# Fitting an antibody to a YcfA family protein

The surface this antibody covers on its target, a YcfA family protein from the bacterial candidate phyla, is made of strands, a short loop and part of a helix. It mixes hydrophobic side chains, including methionines, with positively charged arginines and lysine.

Target sequence: MPKIPTLKSREVEHILERAGFVFIRQKGSHRMYIQGMRAVVLPWHTKDLRKGTLSNIIARSGLSVEEFLNLR

Starting antibody variable domains: VH: EVQLVQSGAEVKKPGESLKISCKGSGYDSDDLYIGWVRQMPGKGLEWMGVIFLWNSFTRYSPSFQGQVTISADKSISTAYLQWSSLKASDTAMYYCARIDFELDDEGYAVYMDVWGKGTTVTVSS VL: QSVLTQPPSASGTPGQRVTISCSGSSSNFGSYNFYWYQQLPGTAPKLFIYRADKRASGVPDRFSGSKSGTSASLAISGLRSEDEADYYCAAEDYGRNTYVFGTGTKVTVL

Co-folded model of the target and the binder:
Amino acid sequence: MPKIPTLKSREVEHILERAGFVFIRQKGSHRMYIQGMRAVVLPWHTKDLRKGTLSNIIARSGLSVEEFLNLR
Amino acid sequence: EVQLVQSGAEVKKPGESLKISCKGSGYDSDDLYIGWVRQMPGKGLEWMGVIFLWNSFTRYSPSFQGQVTISADKSISTAYLQWSSLKASDTAMYYCARIDFELDDEGYAVYMDVWGKGTTVTVSS
Amino acid sequence: QSVLTQPPSASGTPGQRVTISCSGSSSNFGSYNFYWYQQLPGTAPKLFIYRADKRASGVPDRFSGSKSGTSASLAISGLRSEDEADYYCAAEDYGRNTYVFGTGTKVTVL
Repeated sequence: MPKIPTLKSREVEHILERAGFVFIRQKGSHRMYIQGMRAVVLPWHTKDLRKGTLSNIIARSGLSVEEFLNLR
Repeated sequence: EVQLVQSGAEVKKPGESLKISCKGSGYDSDDLYIGWVRQMPGKGLEWMGVIFLWNSFTRYSPSFQGQVTISADKSISTAYLQWSSLKASDTAMYYCARIDFELDDEGYAVYMDVWGKGTTVTVSS
Repeated sequence: QSVLTQPPSASGTPGQRVTISCSGSSSNFGSYNFYWYQQLPGTAPKLFIYRADKRASGVPDRFSGSKSGTSASLAISGLRSEDEADYYCAAEDYGRNTYVFGTGTKVTVL
């Protein structure tokens, strides 16, 4: 399993947009993105995302870790 | 407040084409997210697919990919479900539903909160 | 396509508690949001439960949901004749980018 690097919210947003996700709404510090029936919730702040949070985002995106990172 | 008004019942023969409609009303939004659900007589609910009216982005259930066409006319807030050649096995009730999104501090949800009354399609010789 | 399996029927007398299970056939359901829809005879389905245990607006508090792993459960306490309906669980299948309904459970009030 490839190592998941440290990423920030803006970097993940760019990856999601390149994967065809569309921003739907923000509630507090969380943004929701949709592609078909896939939904990803992204914490919106300037700090590095926790590894567990990032792993869950990748899984929910329907991308492999390799595919996700290739869209950086 | 939001209503989905579906077109009337259809009686067709195998091989005929058909386009049924689902019009949104009572809601001041052009970005309707409409799903289609089939229910064959005496059977359960089957997800067919979704269309985002704003940009016409469409995602089909794998079971229905290539079997039907989902489309929209956002200028009249209307989604469509369409067959080029009906089969007897297309006999069913067809519902449209608005897909809505929930996001709060506990998580998110993606669900159908408003449903049309359904369009009965009967295909027989 | 992924399957959410429910018992085909469940029954109880007025005032009893009825529980309906919903079991996912795939590991893809392990971290899912589960939903429950009620379908009264001759009508369109209505959302009752979302995110496994949250009641939709207007749903009586005698309806409750829970989740464990790839399975969800709907409980109806204080069963009433008006609860006689078909109940469908559902979930997003983000692996296949689709939505899945369960096989359905007919609840009968005796």

Residues are numbered sequentially along each chain, without an antibody numbering scheme, and VH and VL mark the binder's heavy and light chains. All structures and outcomes here are computed predictions, untested by experiment.

## 1. VH p.Phe101Met and VL p.Tyr94Glu

What happens when methionine and glutamate replace aromatic residues in CDR-H3 and CDR-L3? Predicted affinity falls, and the starting design stays.

VH Phe101 rests against target Ile24, Met32 and Ile34, with a hydrogen bond from its backbone to target Arg25. Methionine reaches target Ala39 but loses Ile24 and that bond. VL Glu94 keeps the backbone bond to target Arg38 but gives up the tyrosine's packing on target Ala59 and Arg60. Either missing ring could be responsible.

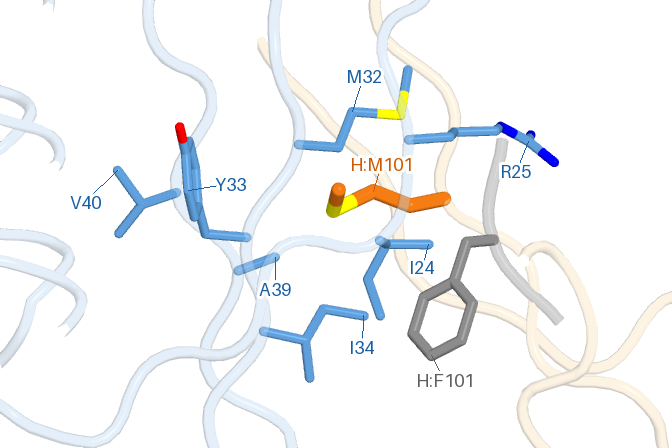
VH p.Phe101Met, with the old side chain gray, the new one orange and target residues, including Ile24, Met32 and Ile34, blue. Only one of the repeated predictions is pictured each time, with dashes for its possible hydrogen bonds; the text follows the consensus of the predictions, so the two can differ.

## 2. VH p.Phe52Leu

Does trading phenylalanine for leucine matter in CDR-H2? The change is predicted to be tolerated, with no clear gain, and is not kept.

VH Phe52 has no consistent partner on the target, whereas leucine meets target Val22. This hydrophobic contact seems too little to matter alone.

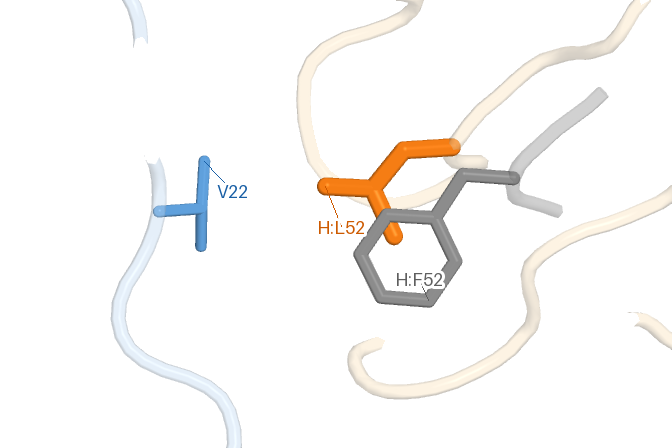
VH p.Phe52Leu beside target Val22.

## 3. VL p.Tyr94Phe

What if this CDR-L3 residue keeps its ring and loses only its hydroxyl? Predicted binding is about the same, so tyrosine stays.

Phenylalanine retains the backbone bond to target Arg38 and the packing on target Arg60. It leaves target Ala59 and lies against target Arg38 and Gly62. The hydroxyl appears dispensable when a ring still covers this patch.

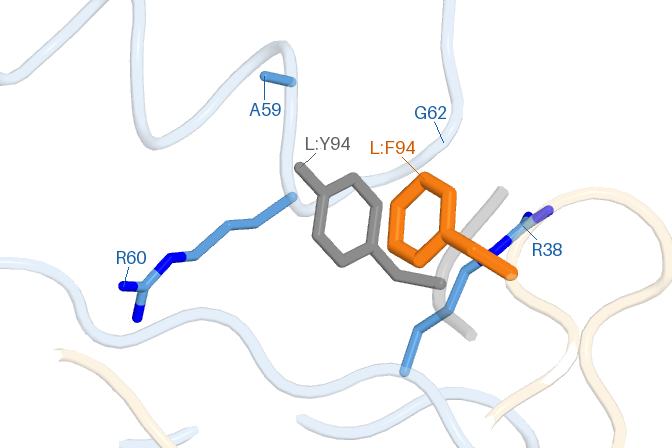
VL p.Tyr94Phe with target Arg38, Ala59, Arg60 and Gly62.

## 4. VH p.Tyr108Arg

How does arginine fare in place of this CDR-H3 tyrosine? The candidate is predicted to bind more weakly and is set aside.

VH Tyr108 covers target Met32, Ala39 and Val41 and hydrogen-bonds to target Arg60. Arginine keeps only the Val41 contact. A positive charge probably suits neither the hydrophobic patch nor the arginine beside it.

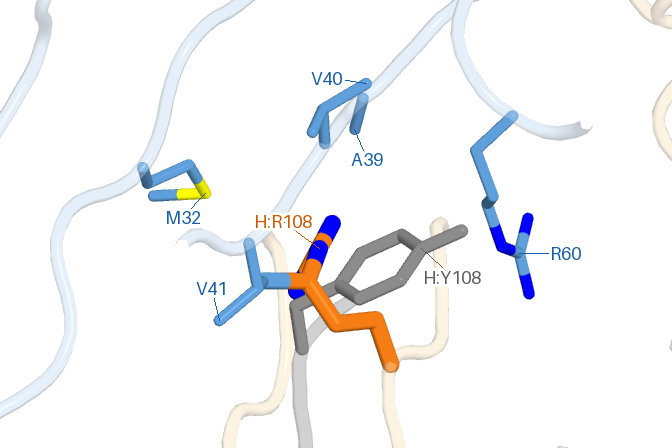
VH p.Tyr108Arg with target Met32, Ala39, Val41 and Arg60.

## 5. VL p.Tyr94Ser and VL p.Tyr99His

What follows when two CDR-L3 tyrosines become smaller polar residues? The pair is predicted to impair binding, and both tyrosines remain.

VL Ser94 holds the backbone bond to target Arg38 but no longer reaches target Ala59 or Arg60. VL His99 touches target Met37, as tyrosine does. Nearby, the backbones of VL Ser31 and Gly95 lose their bonds to target Arg60 and Arg38. The ring at VL 94 may support this network, though the histidine could share the blame.

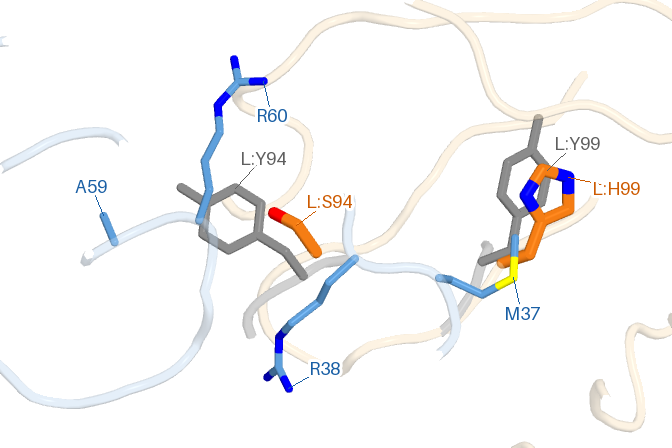
VL p.Tyr94Ser and p.Tyr99His with target Met37, Arg38, Ala59 and Arg60.

## 6. VL p.Tyr99Trp

And a larger ring at VL 99? Tryptophan is predicted to be damaging and is dropped.

It still contacts target Met37, but VH Val50 and Ile99 lose their hold on that methionine, and VL Ser31 loses its bond to target Arg60. Both antibody chains surround target Met37, so the extra bulk may disturb a shared pocket.

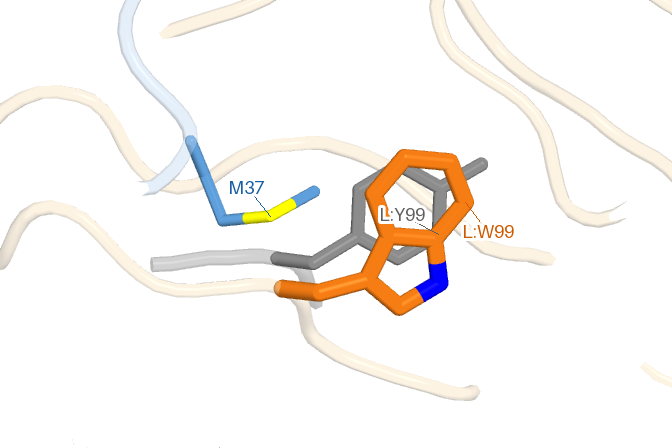
VL p.Tyr99Trp beside target Met37.

## 7. VH p.Tyr33Phe and VH p.Arg59Glu

What comes of removing a hydroxyl in CDR-H1 while reversing a charge in CDR-H2? Predicted affinity falls sharply, and neither change is kept.

In the starting design, VH Tyr33 lies on target Ile34 and hydrogen-bonds to the backbone of target Gly36, which VH Arg59 also touches. Phenylalanine cannot make that side-chain bond, and glutamate is shorter than arginine. The candidate cannot be placed reliably on the target, however, so its contacts and the cause of the loss are uncertain.

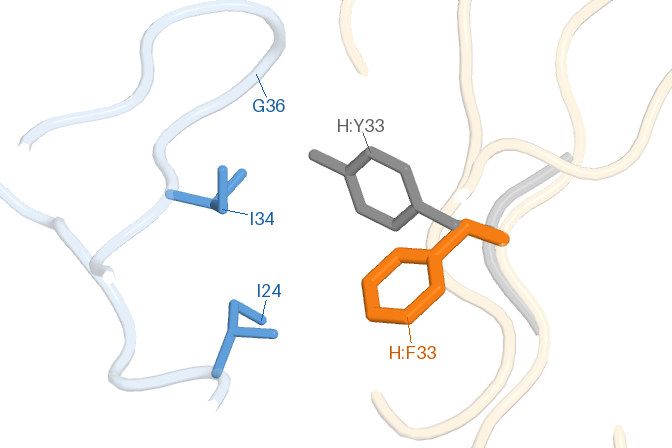
VH p.Tyr33Phe, overlaid on the earlier design's pose, with target Ile24, Ile34 and Gly36.

## 8. VH p.Phe52Leu and VH p.Trp54Arg

What if the CDR-H2 leucine returns with an arginine nearby? This candidate is predicted to bind far more tightly and becomes the best design so far.

Neither original aromatic residue engages the target steadily. Now VH Leu52 meets target Val22, and VH Arg54 hydrogen-bonds to the backbone of target Phe23. Since leucine alone makes little difference, the gain likely comes from arginine, by itself or in partnership with leucine. Its long side chain is well suited to donating a hydrogen bond to an exposed strand carbonyl.

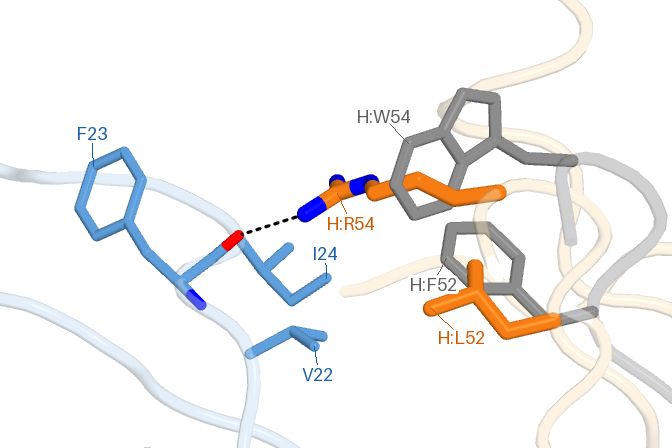
VH p.Trp54Arg and p.Phe52Leu with target Val22, Phe23 and Ile24.

## 9. VH p.Phe101Tyr

On this new background, what does a hydroxyl on the CDR-H3 ring do? Predicted affinity holds steady, and phenylalanine stays.

Tyrosine reproduces the packing on target Ile24, Met32 and Ile34 and the backbone bond to target Arg25. The ring seems to do the work, with the hydroxyl finding no new partner.

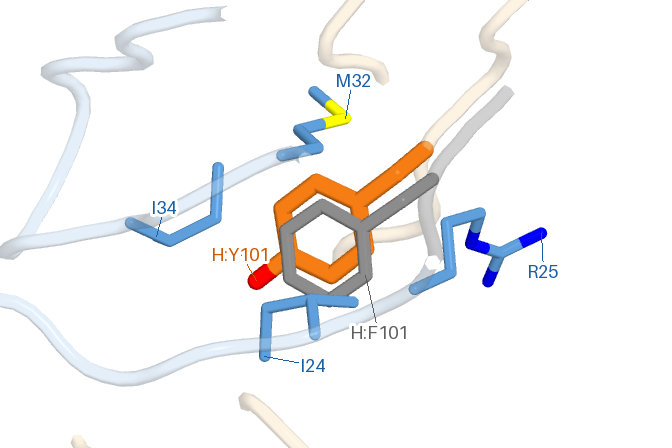
VH p.Phe101Tyr with target Ile24, Arg25, Met32 and Ile34.

## 10. VH p.Leu103Phe and VL p.Tyr99Arg

How does the interface respond to a new ring in CDR-H3 and an arginine in CDR-L3? Together they are predicted to be tolerated, without a benefit that would carry them forward.

VH Phe103 keeps leucine's contacts with target Arg25, Lys27, His30, Met32 and Val41 and adds target Gln26. VL Arg99 still lies against target Met37, perhaps through its slender hydrocarbon stem, although VH Val50 loses that contact. Both changes may be harmless, or their effects may cancel.

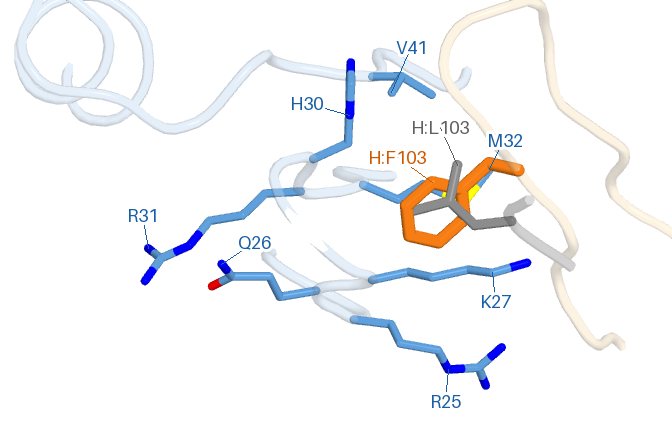
VH p.Leu103Phe with target Arg25, Gln26, Lys27, His30, Met32 and Val41.

## 11. VH p.Val110Gly

What is the effect of removing this CDR-H3 side chain? Glycine is predicted to weaken binding, so valine is retained.

VH Val110 only grazes target Met32, Ile34, Met37 and Ala39, and glycine makes no lasting contact. Other contacts rearrange, with VH Phe101 leaving target Ile24 and VH Leu103 leaving target Arg25. Valine may brace the loop in a way that flexible glycine cannot.

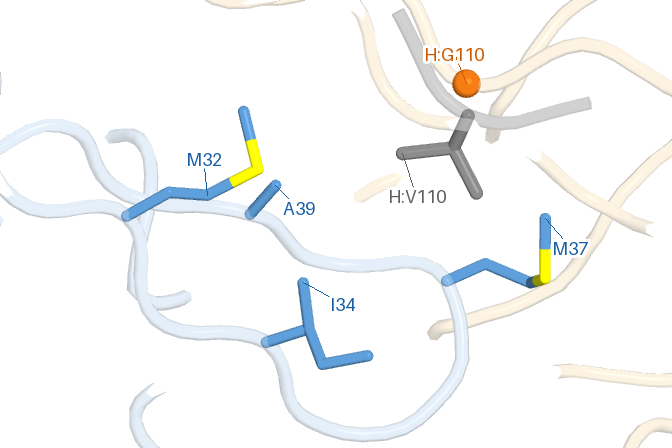
VH p.Val110Gly with target Met32, Ile34, Met37 and Ala39.

## 12. VL p.Gly30Glu and VL p.Thr98Ile

What about an acid in CDR-L1 together with a more hydrophobic residue in CDR-L3? The pair is predicted to be advantageous, and both changes enter the best design so far.

The contacts do not explain why. Before and after, VL 30 has no stable target contact and VL 98 only brushes target Met37. Glutamate might complement the target's positive charge, or isoleucine might steady its loop, but neither is tested alone.

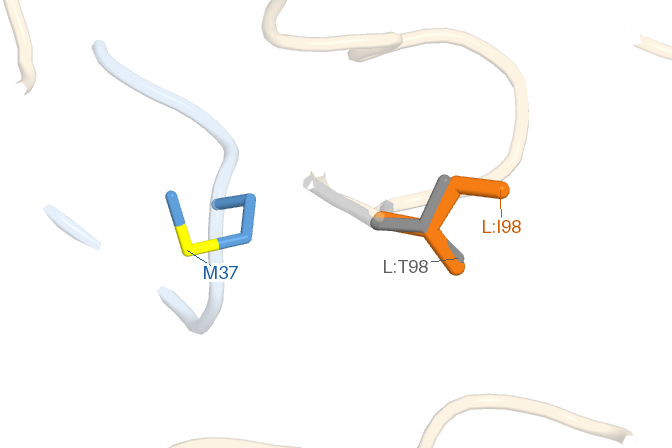
VL p.Thr98Ile near target Met37.

## 13. VH p.Asp100Glu and VH p.Tyr108His

How does CDR-H3 take a longer acid and a smaller ring? Predicted affinity drops, and the candidate is discarded.

VH Glu100 preserves aspartate's salt bridge to target Arg25. VH His108 touches target Met32, Val41 and Arg60 but lacks tyrosine's Ala39 contact and hydrogen bond to Arg60. Those losses echo the arginine at VH 108, which casts suspicion on histidine without clearing glutamate.

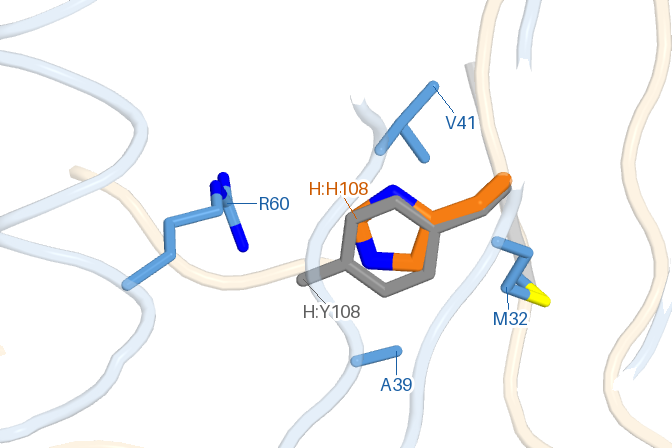
VH p.Tyr108His with target Met32, Ala39, Val41 and Arg60.

## 14. VH p.Asn55Glu

What does a negative charge do at this CDR-H2 position? It is predicted to be severely damaging, and asparagine stays.

Either residue merely skims target Val22. Packing shifts elsewhere: VH Phe57 moves from target Gln35 to Val22, VH Phe101 exchanges target Ile24 for Ala39, and VH Tyr33 stops packing against target Gly36. These shifts do not clearly explain so large a loss. One possibility is that glutamate unsettles the loop carrying VH Arg54.

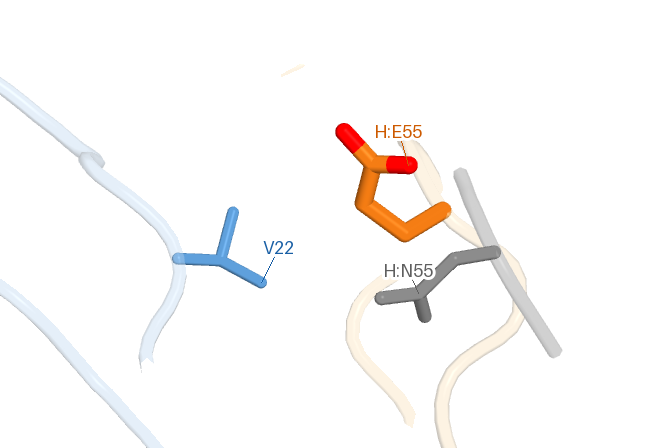
VH p.Asn55Glu near target Val22.

## 15. VH p.Glu102Asp

Does shortening this CDR-H3 acid make a difference? The change is predicted to be neutral and is not adopted.

Both side chains carry the same charge and make only glancing contact with target Met32, so their length probably matters little.

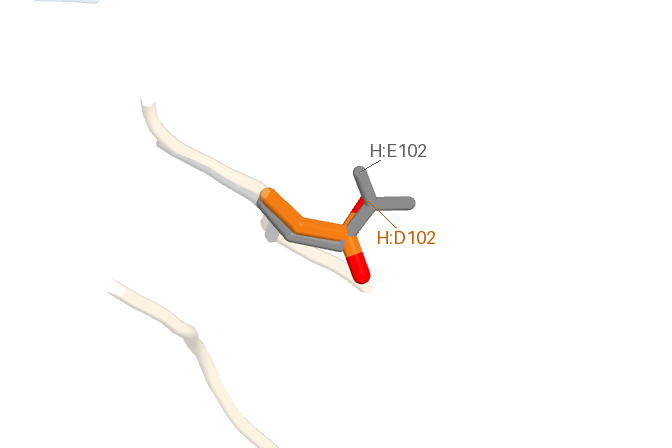
VH p.Glu102Asp, with no target residue near enough to draw.

## 16. VL p.Gly95Ile

What happens when a CDR-L3 glycine gains a branched side chain? Predicted affinity rises, and the change is kept.

Isoleucine makes the same backbone bond to target Arg38 as glycine and adds no target contact, while VH Ile99 loses touch with target Met37. The contacts leave the gain unexplained, though a stiffer backbone may help hold the loop in its bound shape.

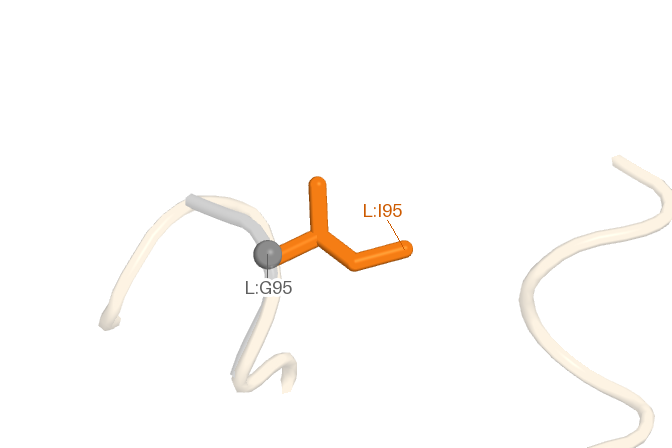
VL p.Gly95Ile, with no target residue close enough to show.

## The resulting design and what the target wants

Candidate 16 is the best overall and is predicted to bind far more tightly than the starting design. It carries VH p.Phe52Leu and p.Trp54Arg, with VL p.Gly30Glu, p.Gly95Ile and p.Thr98Ile.

Final sequences: VH: EVQLVQSGAEVKKPGESLKISCKGSGYDSDDLYIGWVRQMPGKGLEWMGVILLRNSFTRYSPSFQGQVTISADKSISTAYLQWSSLKASDTAMYYCARIDFELDDEGYAVYMDVWGKGTTVTVSS VL: QSVLTQPPSASGTPGQRVTISCSGSSSNFESYNFYWYQQLPGTAPKLFIYRADKRASGVPDRFSGSKSGTSASLAISGLRSEDEADYYCAAEDYIRNIYVFGTGTKVTVL

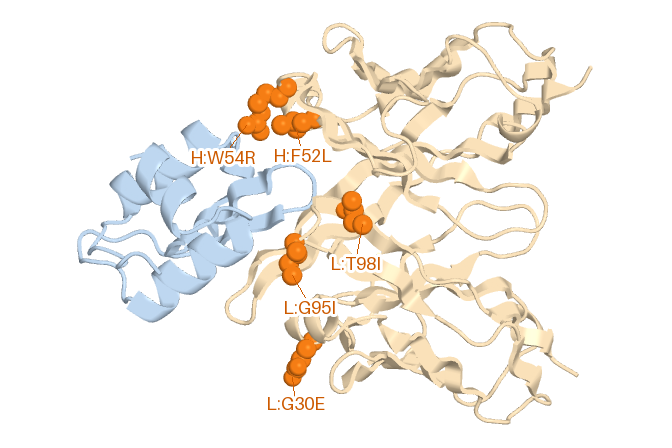
The whole final complex, with the target pale blue, the binder pale orange and side chains that differ from the start as orange spheres.

The predictions favor a CDR-H3 that covers the hydrophobic strands around target Met32: phenylalanine or tyrosine at VH 101, a sizeable hydrophobic residue at VH 103, and tyrosine at VH 108, where it also bonds to target Arg60. VH Asp100 pairs with target Arg25, and VH Val110 appears to support the loop.

Around this center, they favor VH Leu52 and Arg54 against target Val22 and Phe23, and keeping VH Tyr33 and Arg59 at target Gly36. In the light chain they favor an aromatic ring at VL 94 over target Arg60, isoleucine at VL 95, and VL Glu30 with Ile98 as a pair. VL Asn97, never varied, bonds to target Gln35, Met37 and Arg38.

The single changes they count against are glutamate at VH 55, arginine at VH 108, glycine at VH 110 and tryptophan at VL 99. Although the target surface carries positive charges, adding an acid is no general route to better predicted binding, and each has to suit its position.